Mutating a minibinder against the flagellar assembly factor FliW

The binder covered a surface of FliW, a Bacillaceae protein, where nonpolar side chains from strands, short helices and loops lay beside an acidic loop. The starting design was a 63-residue minibinder with three helices. All structures and binding outcomes described here came from computational prediction, and none was measured.

Target sequence: MQIETKLFGQVEINEDDVFHFSSGLPGFEQEQQFILLPIDEAGIYQSMQSVQNANVALIVTNPYVFFKDYEFTIDASTLNSLEIETKQQVTVFTVLTLQDPFASTTANLQAPIIVNHTNNKGKQMILTDTLYTTKHPIMPNGKDVHADAHSQS

Starting binder sequence: MKYRELLKDLMPYILLYLFSKGRDKKIKNPDSKKSIKNVNEIFDELSEEEQIEIVKEILKEMQ

Predicted structure:
Amino acid sequence: MQIETKLFGQVEINEDDVFHFSSGLPGFEQEQQFILLPIDEAGIYQSMQSVQNANVALIVTNPYVFFKDYEFTIDASTLNSLEIETKQQVTVFTVLTLQDPFASTTANLQAPIIVNHTNNKGKQMILTDTLYTTKHPIMPNGKDVHADAHSQS
Amino acid sequence: MKYRELLKDLMPYILLYLFSKGRDKKIKNPDSKKSIKNVNEIFDELSEEEQIEIVKEILKEMQ
Repeated sequence: MQIETKLFGQVEINEDDVFHFSSGLPGFEQEQQFILLPIDEAGIYQSMQSVQNANVALIVTNPYVFFKDYEFTIDASTLNSLEIETKQQVTVFTVLTLQDPFASTTANLQAPIIVNHTNNKGKQMILTDTLYTTKHPIMPNGKDVHADAHSQS
Repeated sequence: MKYRELLKDLMPYILLYLFSKGRDKKIKNPDSKKSIKNVNEIFDELSEEEQIEIVKEILKEMQ
């Protein structure tokens, strides 16, 4: 099928590759069908493009490329709604906010997008009781390793 | 050899930087019918001097 996108023009997609967000995404609750369009050859970055609205697209990434210790518990509501039975069904994305200057670019680690890749169901989950923020810088700053030593538990 | 290792470590940041520049051009000219090119193709089309300049810019922003 053909869809319109703002960044890539008209794109041919397979209906089997469409992701279903039954509750939409926060801020886009009416957008329930998305496709992932690669930005780079390895798929580190993707445009999560609404199938229904060409003007709705989020830039997402694999957070583990930048945040190797990123971890959280998927809540029972999300496990049930996405029909998740094993960890191997799960793919995690986070939304990037590109900034000027580029070094200020952030990832929303507080609201991961959880996808069951075996059935293409997805949900953006809001983490509670976490130190993760919605504006987590992705670039290593100029702080040396000794700045980490000043961190208190 | 060292350049290629550095490039591999920096490639995720370089690719996002290039995407950010391409998206900014698209937003500035929204009526353009040009789609954003694949960022790997954009990088590969740059001269070696241009690639080095981007690596220097990324390293400078990491300070």

Each candidate was made from the current lead, the best design up to that point, and compared with it. Mutations always refer to the binder.

1. I58P was expected to reduce affinity sharply. In the binder's third helix, Ile58 had rested against the target's Phe102, whereas the mutant could not be placed reliably on the target. Proline probably disturbed the helix as well as removing that nonpolar contact.

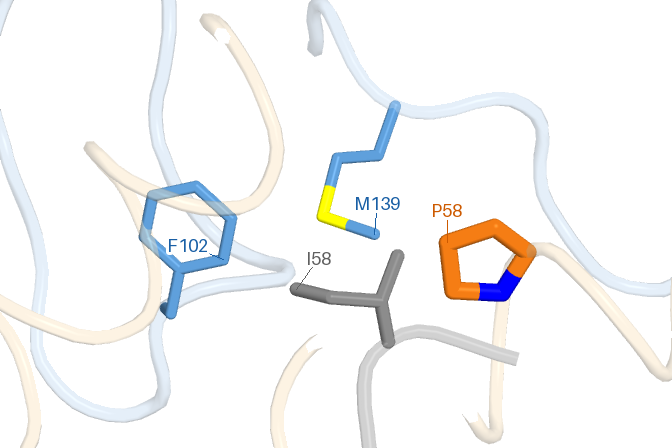
I58P, overlaid on the lead's pose, is shown by target Phe102 and Met139, with the old side chain gray, the new one orange and target residues blue. In every panel, a dashed line is a polar contact in that particular model; the text counts only contacts that most of the models share.

2. Y13R + E61D brought a large predicted loss. Binder Tyr13 had touched target Phe66, Met139 and Pro140, while binder Glu61 had met target Phe102 and hydrogen-bonded to the Ala103 backbone. No dependable complex emerged. A charge in a nonpolar patch or a shorter reach at position 61 might have been responsible, but the two could not be separated.

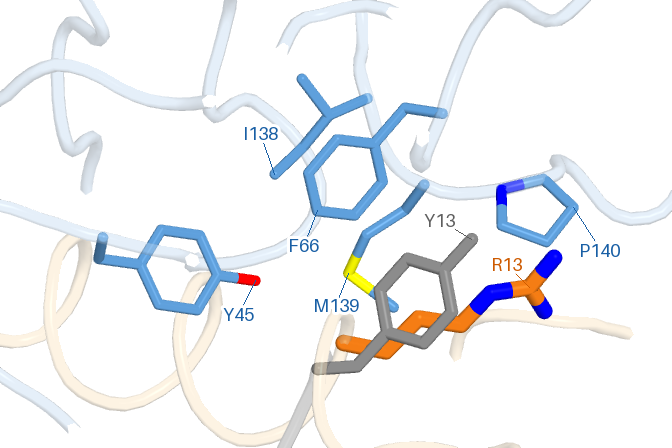
Y13R, overlaid on the lead's pose, is shown with target Tyr45, Phe66, Ile138, Met139 and Pro140.

3. With I36H, the modelled interface deteriorated badly. Ile36, in a binder loop, had both leaned on target Leu7 and formed a backbone hydrogen bond with it. The mutant's position was uncertain, perhaps because a polar ring suited that leucine poorly and unsettled the backbone pairing.

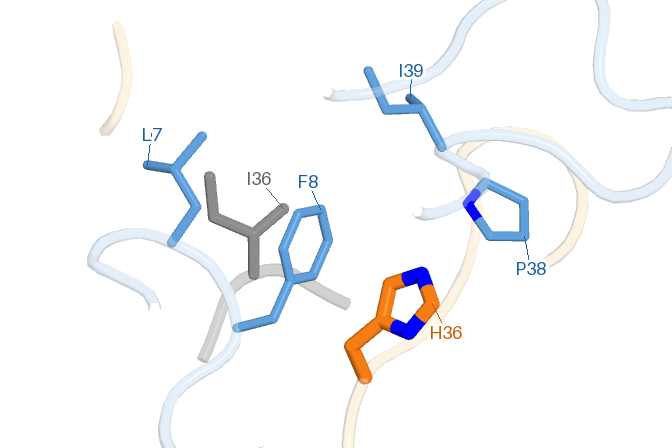
I36H, overlaid on the lead's pose, is shown with target Leu7, Phe8, Pro38 and Ile39.

4. I58T was predicted to bind far more weakly. Threonine kept isoleucine's branching but offered target Phe102 a smaller, more polar side chain, and no reliable binding mode remained. Together with the proline result, this suggested that position 58 needed nonpolar bulk compatible with a helix.

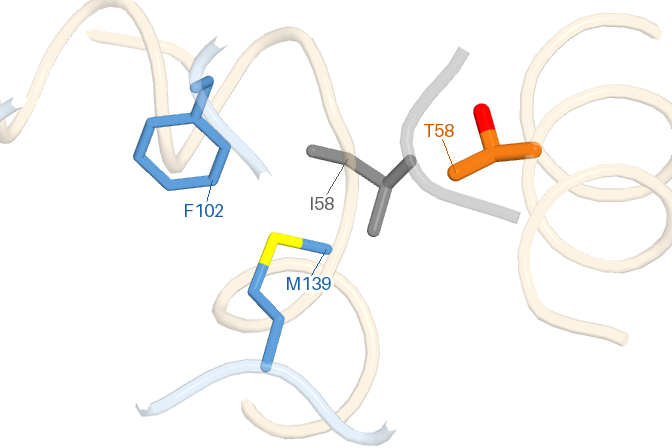
I58T, overlaid on the lead's pose, is shown with target Phe102 and Met139.

5. L16I produced a large predicted loss. Leu16, in the binder's first helix, had nestled among target Tyr45, Leu96, Leu98 and Phe102. Isoleucine is just as large and nonpolar, yet the mutant found no well-defined placement. The pocket apparently selected for shape, and branching nearer the backbone may not have fitted.

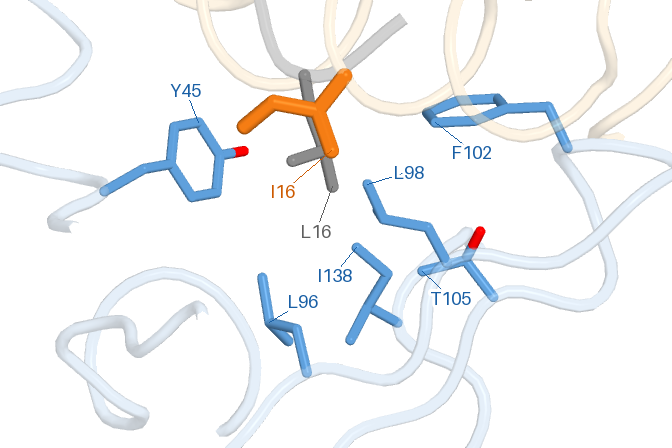
L16I, overlaid on the lead's pose, is shown with target Tyr45, Leu96, Leu98, Phe102, Thr105 and Ile138.

6. N38Y was expected to reduce affinity greatly. Asn38, in the binder's loop, had only grazed target Ile39, Asp40 and Glu41, and the mutant gave no trustworthy complex. Such faint contacts did not explain the result, although asparagine may have supported the loop's shape.

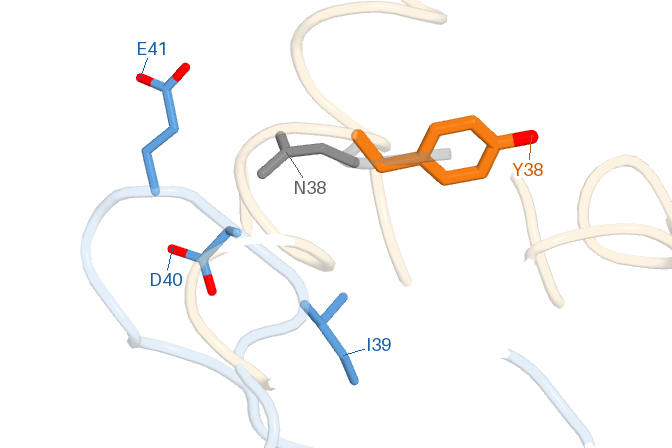
N38Y, overlaid on the lead's pose, is shown with target Ile39, Asp40 and Glu41.

7. F19L + E61S left predicted binding about the same. At binder position 19, leucine kept target Ile39 and Leu98, lost Leu7 and Ile59, and gained Tyr45. Ser61 gave up the hydrogen bond to target Ala103 and merely brushed the surface. Nearby, binder Leu16 traded target Leu96 and Leu98 for Thr105, while binder Leu15 and Ser20 gained contacts. Repacking may have offset the losses, but the starting design remained the current lead.

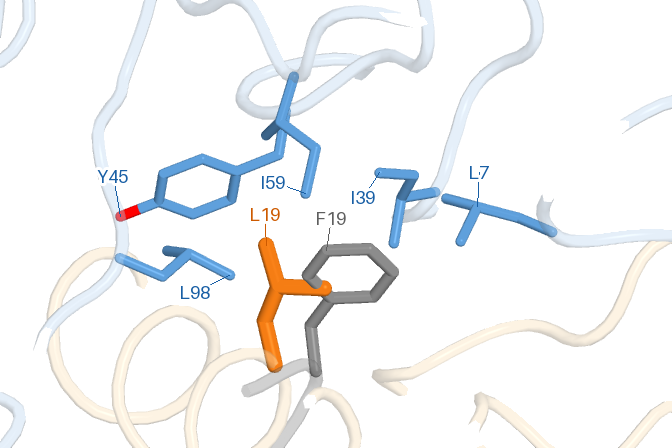
F19L is shown with target Leu7, Ile39, Tyr45, Ile59 and Leu98.

8. R23L made no appreciable difference to predicted affinity. Binder Arg23, in the first helix, had lain against target Leu7 and Leu98, which leucine hardly reached. The backbone hydrogen bond between binder Val39 and target Ile39 also disappeared. Nonpolar character without enough reach seemed to offer no advantage, and the mutation was not kept.

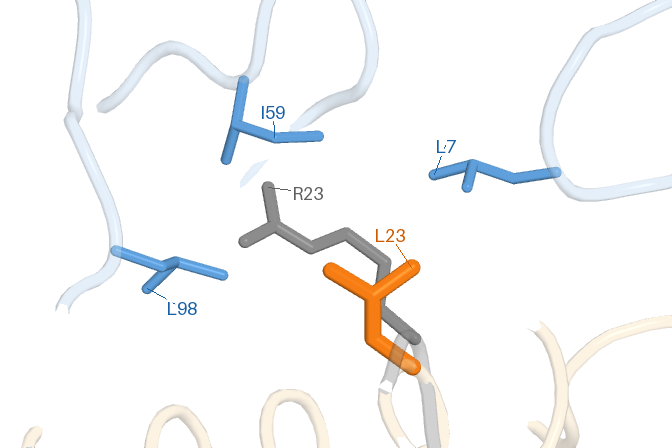
R23L is shown with target Leu7, Ile59 and Leu98.

9. For Y13W + M62I, the modelled interface neither improved nor deteriorated. Binder Trp13 retained the tyrosine's partners and added target Ile138. In the third helix, Ile62 kept target Met139 but lost Pro140. The effects may have cancelled, or both may have been small; neither mutation was carried forward.

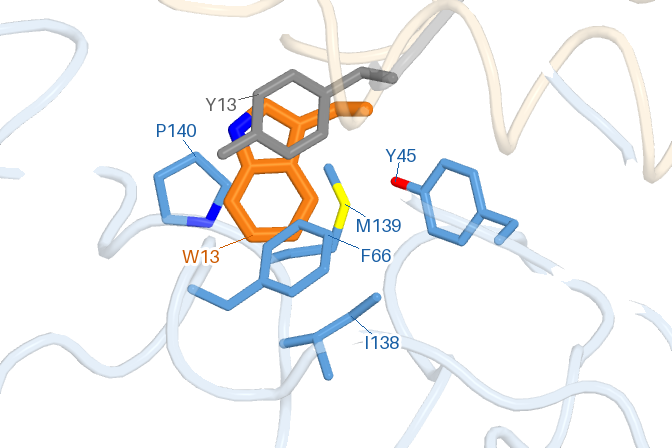
Y13W is shown with target Tyr45, Phe66, Ile138, Met139 and Pro140.

10. P12Q was predicted to bind much worse. Pro12, in the binder's first helix, had fitted against target Ile44, Val65 and Phe66, with its backbone hydrogen-bonded to Tyr45. The mutant had no clear placement. A flexible, polar glutamine was presumably a poor substitute for a compact ring in this nonpolar corner.

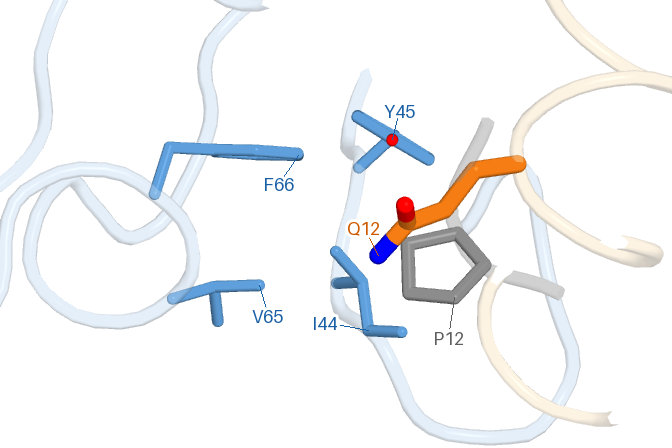
P12Q, overlaid on the lead's pose, is shown with target Ile44, Tyr45, Val65 and Phe66.

11. R23Y was expected to enhance affinity. Tyrosine preserved the contacts with target Leu7 and Leu98 and extended to Ile59. Its broad ring plausibly covered this patch better than either arginine or the shorter leucine. Although binder Leu16 lost target Leu96 and binder Glu61 lost its hydrogen bond to target Ala103, this candidate became the current lead.

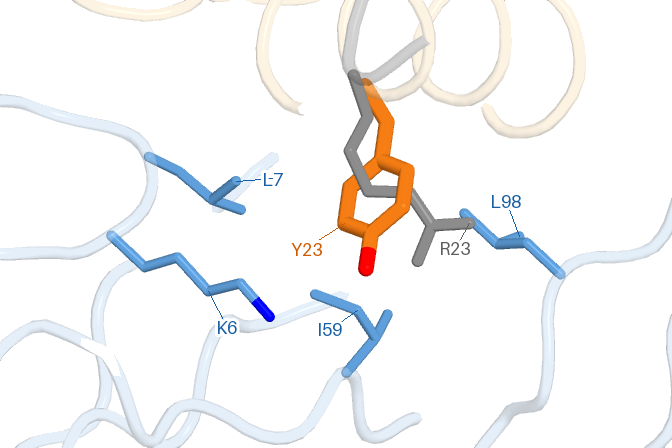
R23Y is shown with target Lys6, Leu7, Ile59 and Leu98.

12. D24L + E61Q gave a predicted gain. Binder Asp24 had made no consistent contact, whereas leucine lightly touched target Gln99 and Asp100. Gln61 restored the hydrogen bond to the target's Ala103 backbone. Binder Leu16 also regained target Leu96, and binder Ser20 met target Leu98. Removing an acid near Asp100 and supplying an amide donor could each have helped, but neither was tested alone. Both mutations joined R23Y in the current lead.

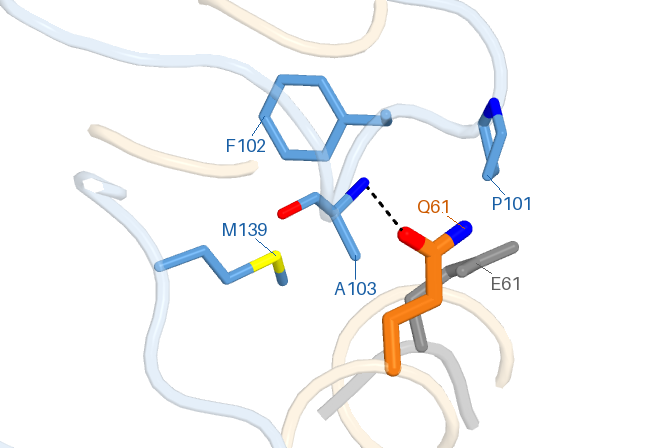
E61Q is shown with target Pro101, Phe102, Ala103 and Met139.

13. With N40D, the binder was predicted to bind more weakly. Asn40, in its second helix, had touched target Glu41 and hydrogen-bonded to that residue's backbone. Aspartate kept both interactions but placed a negative charge close to target Asp40 and Glu41. Repulsion probably outweighed a new hydrogen bond from binder Ser35 to the target's Phe8 backbone, and Asn40 was retained.

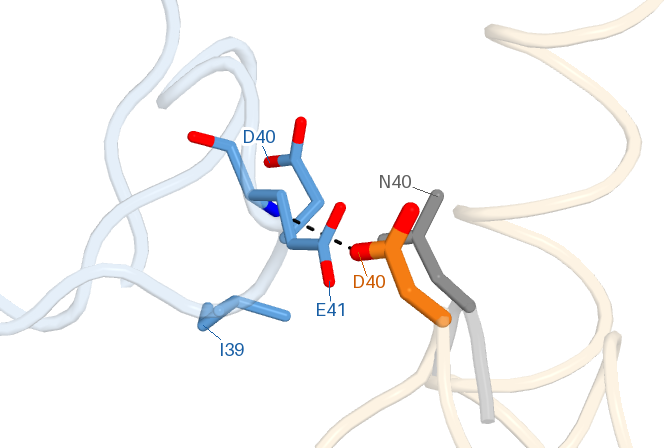
N40D is shown with target Ile39, Asp40 and Glu41.

14. The modelled interface deteriorated severely with L16R. Binder Leu16 had filled the pocket lined by target Tyr45, Leu96, Leu98 and Phe102, and the arginine mutant could not be positioned with any certainty. Burying a long, charged side chain was probably costly. Since isoleucine had also been rejected, the pocket appeared to demand both nonpolar character and leucine's shape.

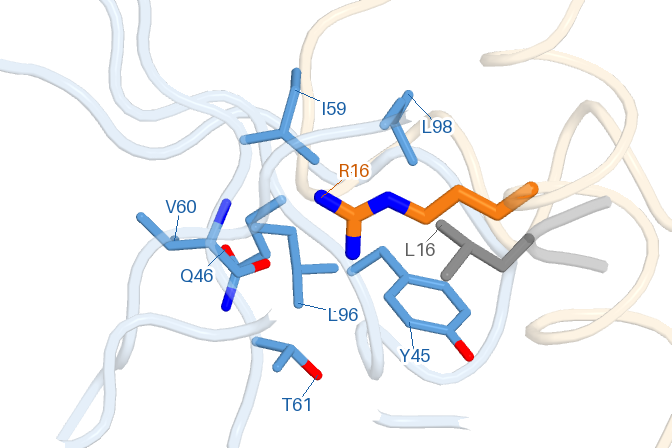
L16R, overlaid on the lead's pose, is shown with target Tyr45, Gln46, Ile59, Val60, Thr61, Leu96 and Leu98.

15. Y13V was predicted to bind about as well as the current lead, which stayed in place. Valine left target Phe66, Met139 and Pro140 and touched Phe102 instead. Binder Ser20 and Leu24 gained contacts, while binder Pro12 lost target Phe66 and binder Ile58 lost target Phe102. Position 13 thus seemed to tolerate uncharged side chains of quite different sizes.

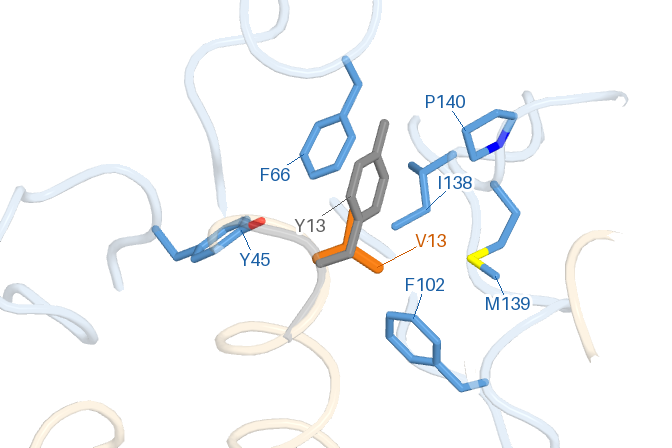
Y13V is shown with target Tyr45, Phe66, Phe102, Ile138, Met139 and Pro140.

16. V39P was predicted to bind more tightly. In the binder's second helix, proline touched target Ile39 and Asp40 just as valine had, and binder Leu24 settled against target Asp100. The local contacts did not explain the gain. Proline may have stiffened the start of the helix, where it is often well accommodated. The mutation was kept.

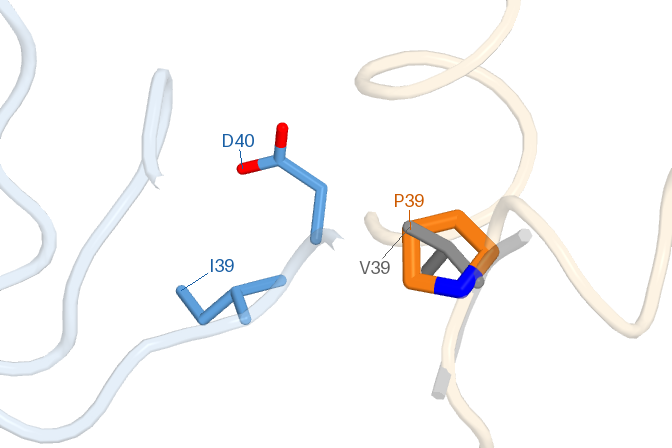
V39P is shown with target Ile39 and Asp40.

The best design overall carried R23Y + D24L + V39P + E61Q. It was predicted to bind far better than the starting design, and its interface was modelled with confidence.

Final binder sequence: MKYRELLKDLMPYILLYLFSKGYLKKIKNPDSKKSIKNPNEIFDELSEEEQIEIVKEILKQMQ

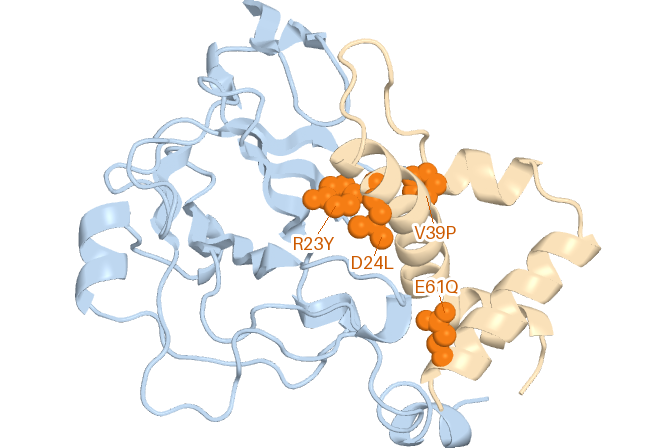
The final complex is shown with the target pale blue, the binder pale orange and the side chains that differ from the start as orange spheres.

Against FliW, the predictions favored a closely fitted nonpolar core: binder Pro12 against target Ile44, Val65 and Phe66; binder Leu16 among target Tyr45, Leu96, Leu98 and Phe102; binder Ile36 on target Leu7; and binder Ile58 on target Phe102. They also favored tyrosine at position 23, spanning target Leu7, Ile59 and Leu98. Positions 13, 19 and 62 appeared more tolerant of nonpolar alternatives, though the last two changed only alongside other mutations.

Around that core, the preferred binder residues were Asn38, Pro39 and a neutral Asn40 beside the target's acidic loop, plus Leu24 and Gln61 as a pair, near target Asp100 and Ala103 respectively. The predictions argued against polar or charged replacements in the core, isoleucine at position 16, proline at 58, tyrosine at 38, and negative charge facing target Asp40 and Glu41.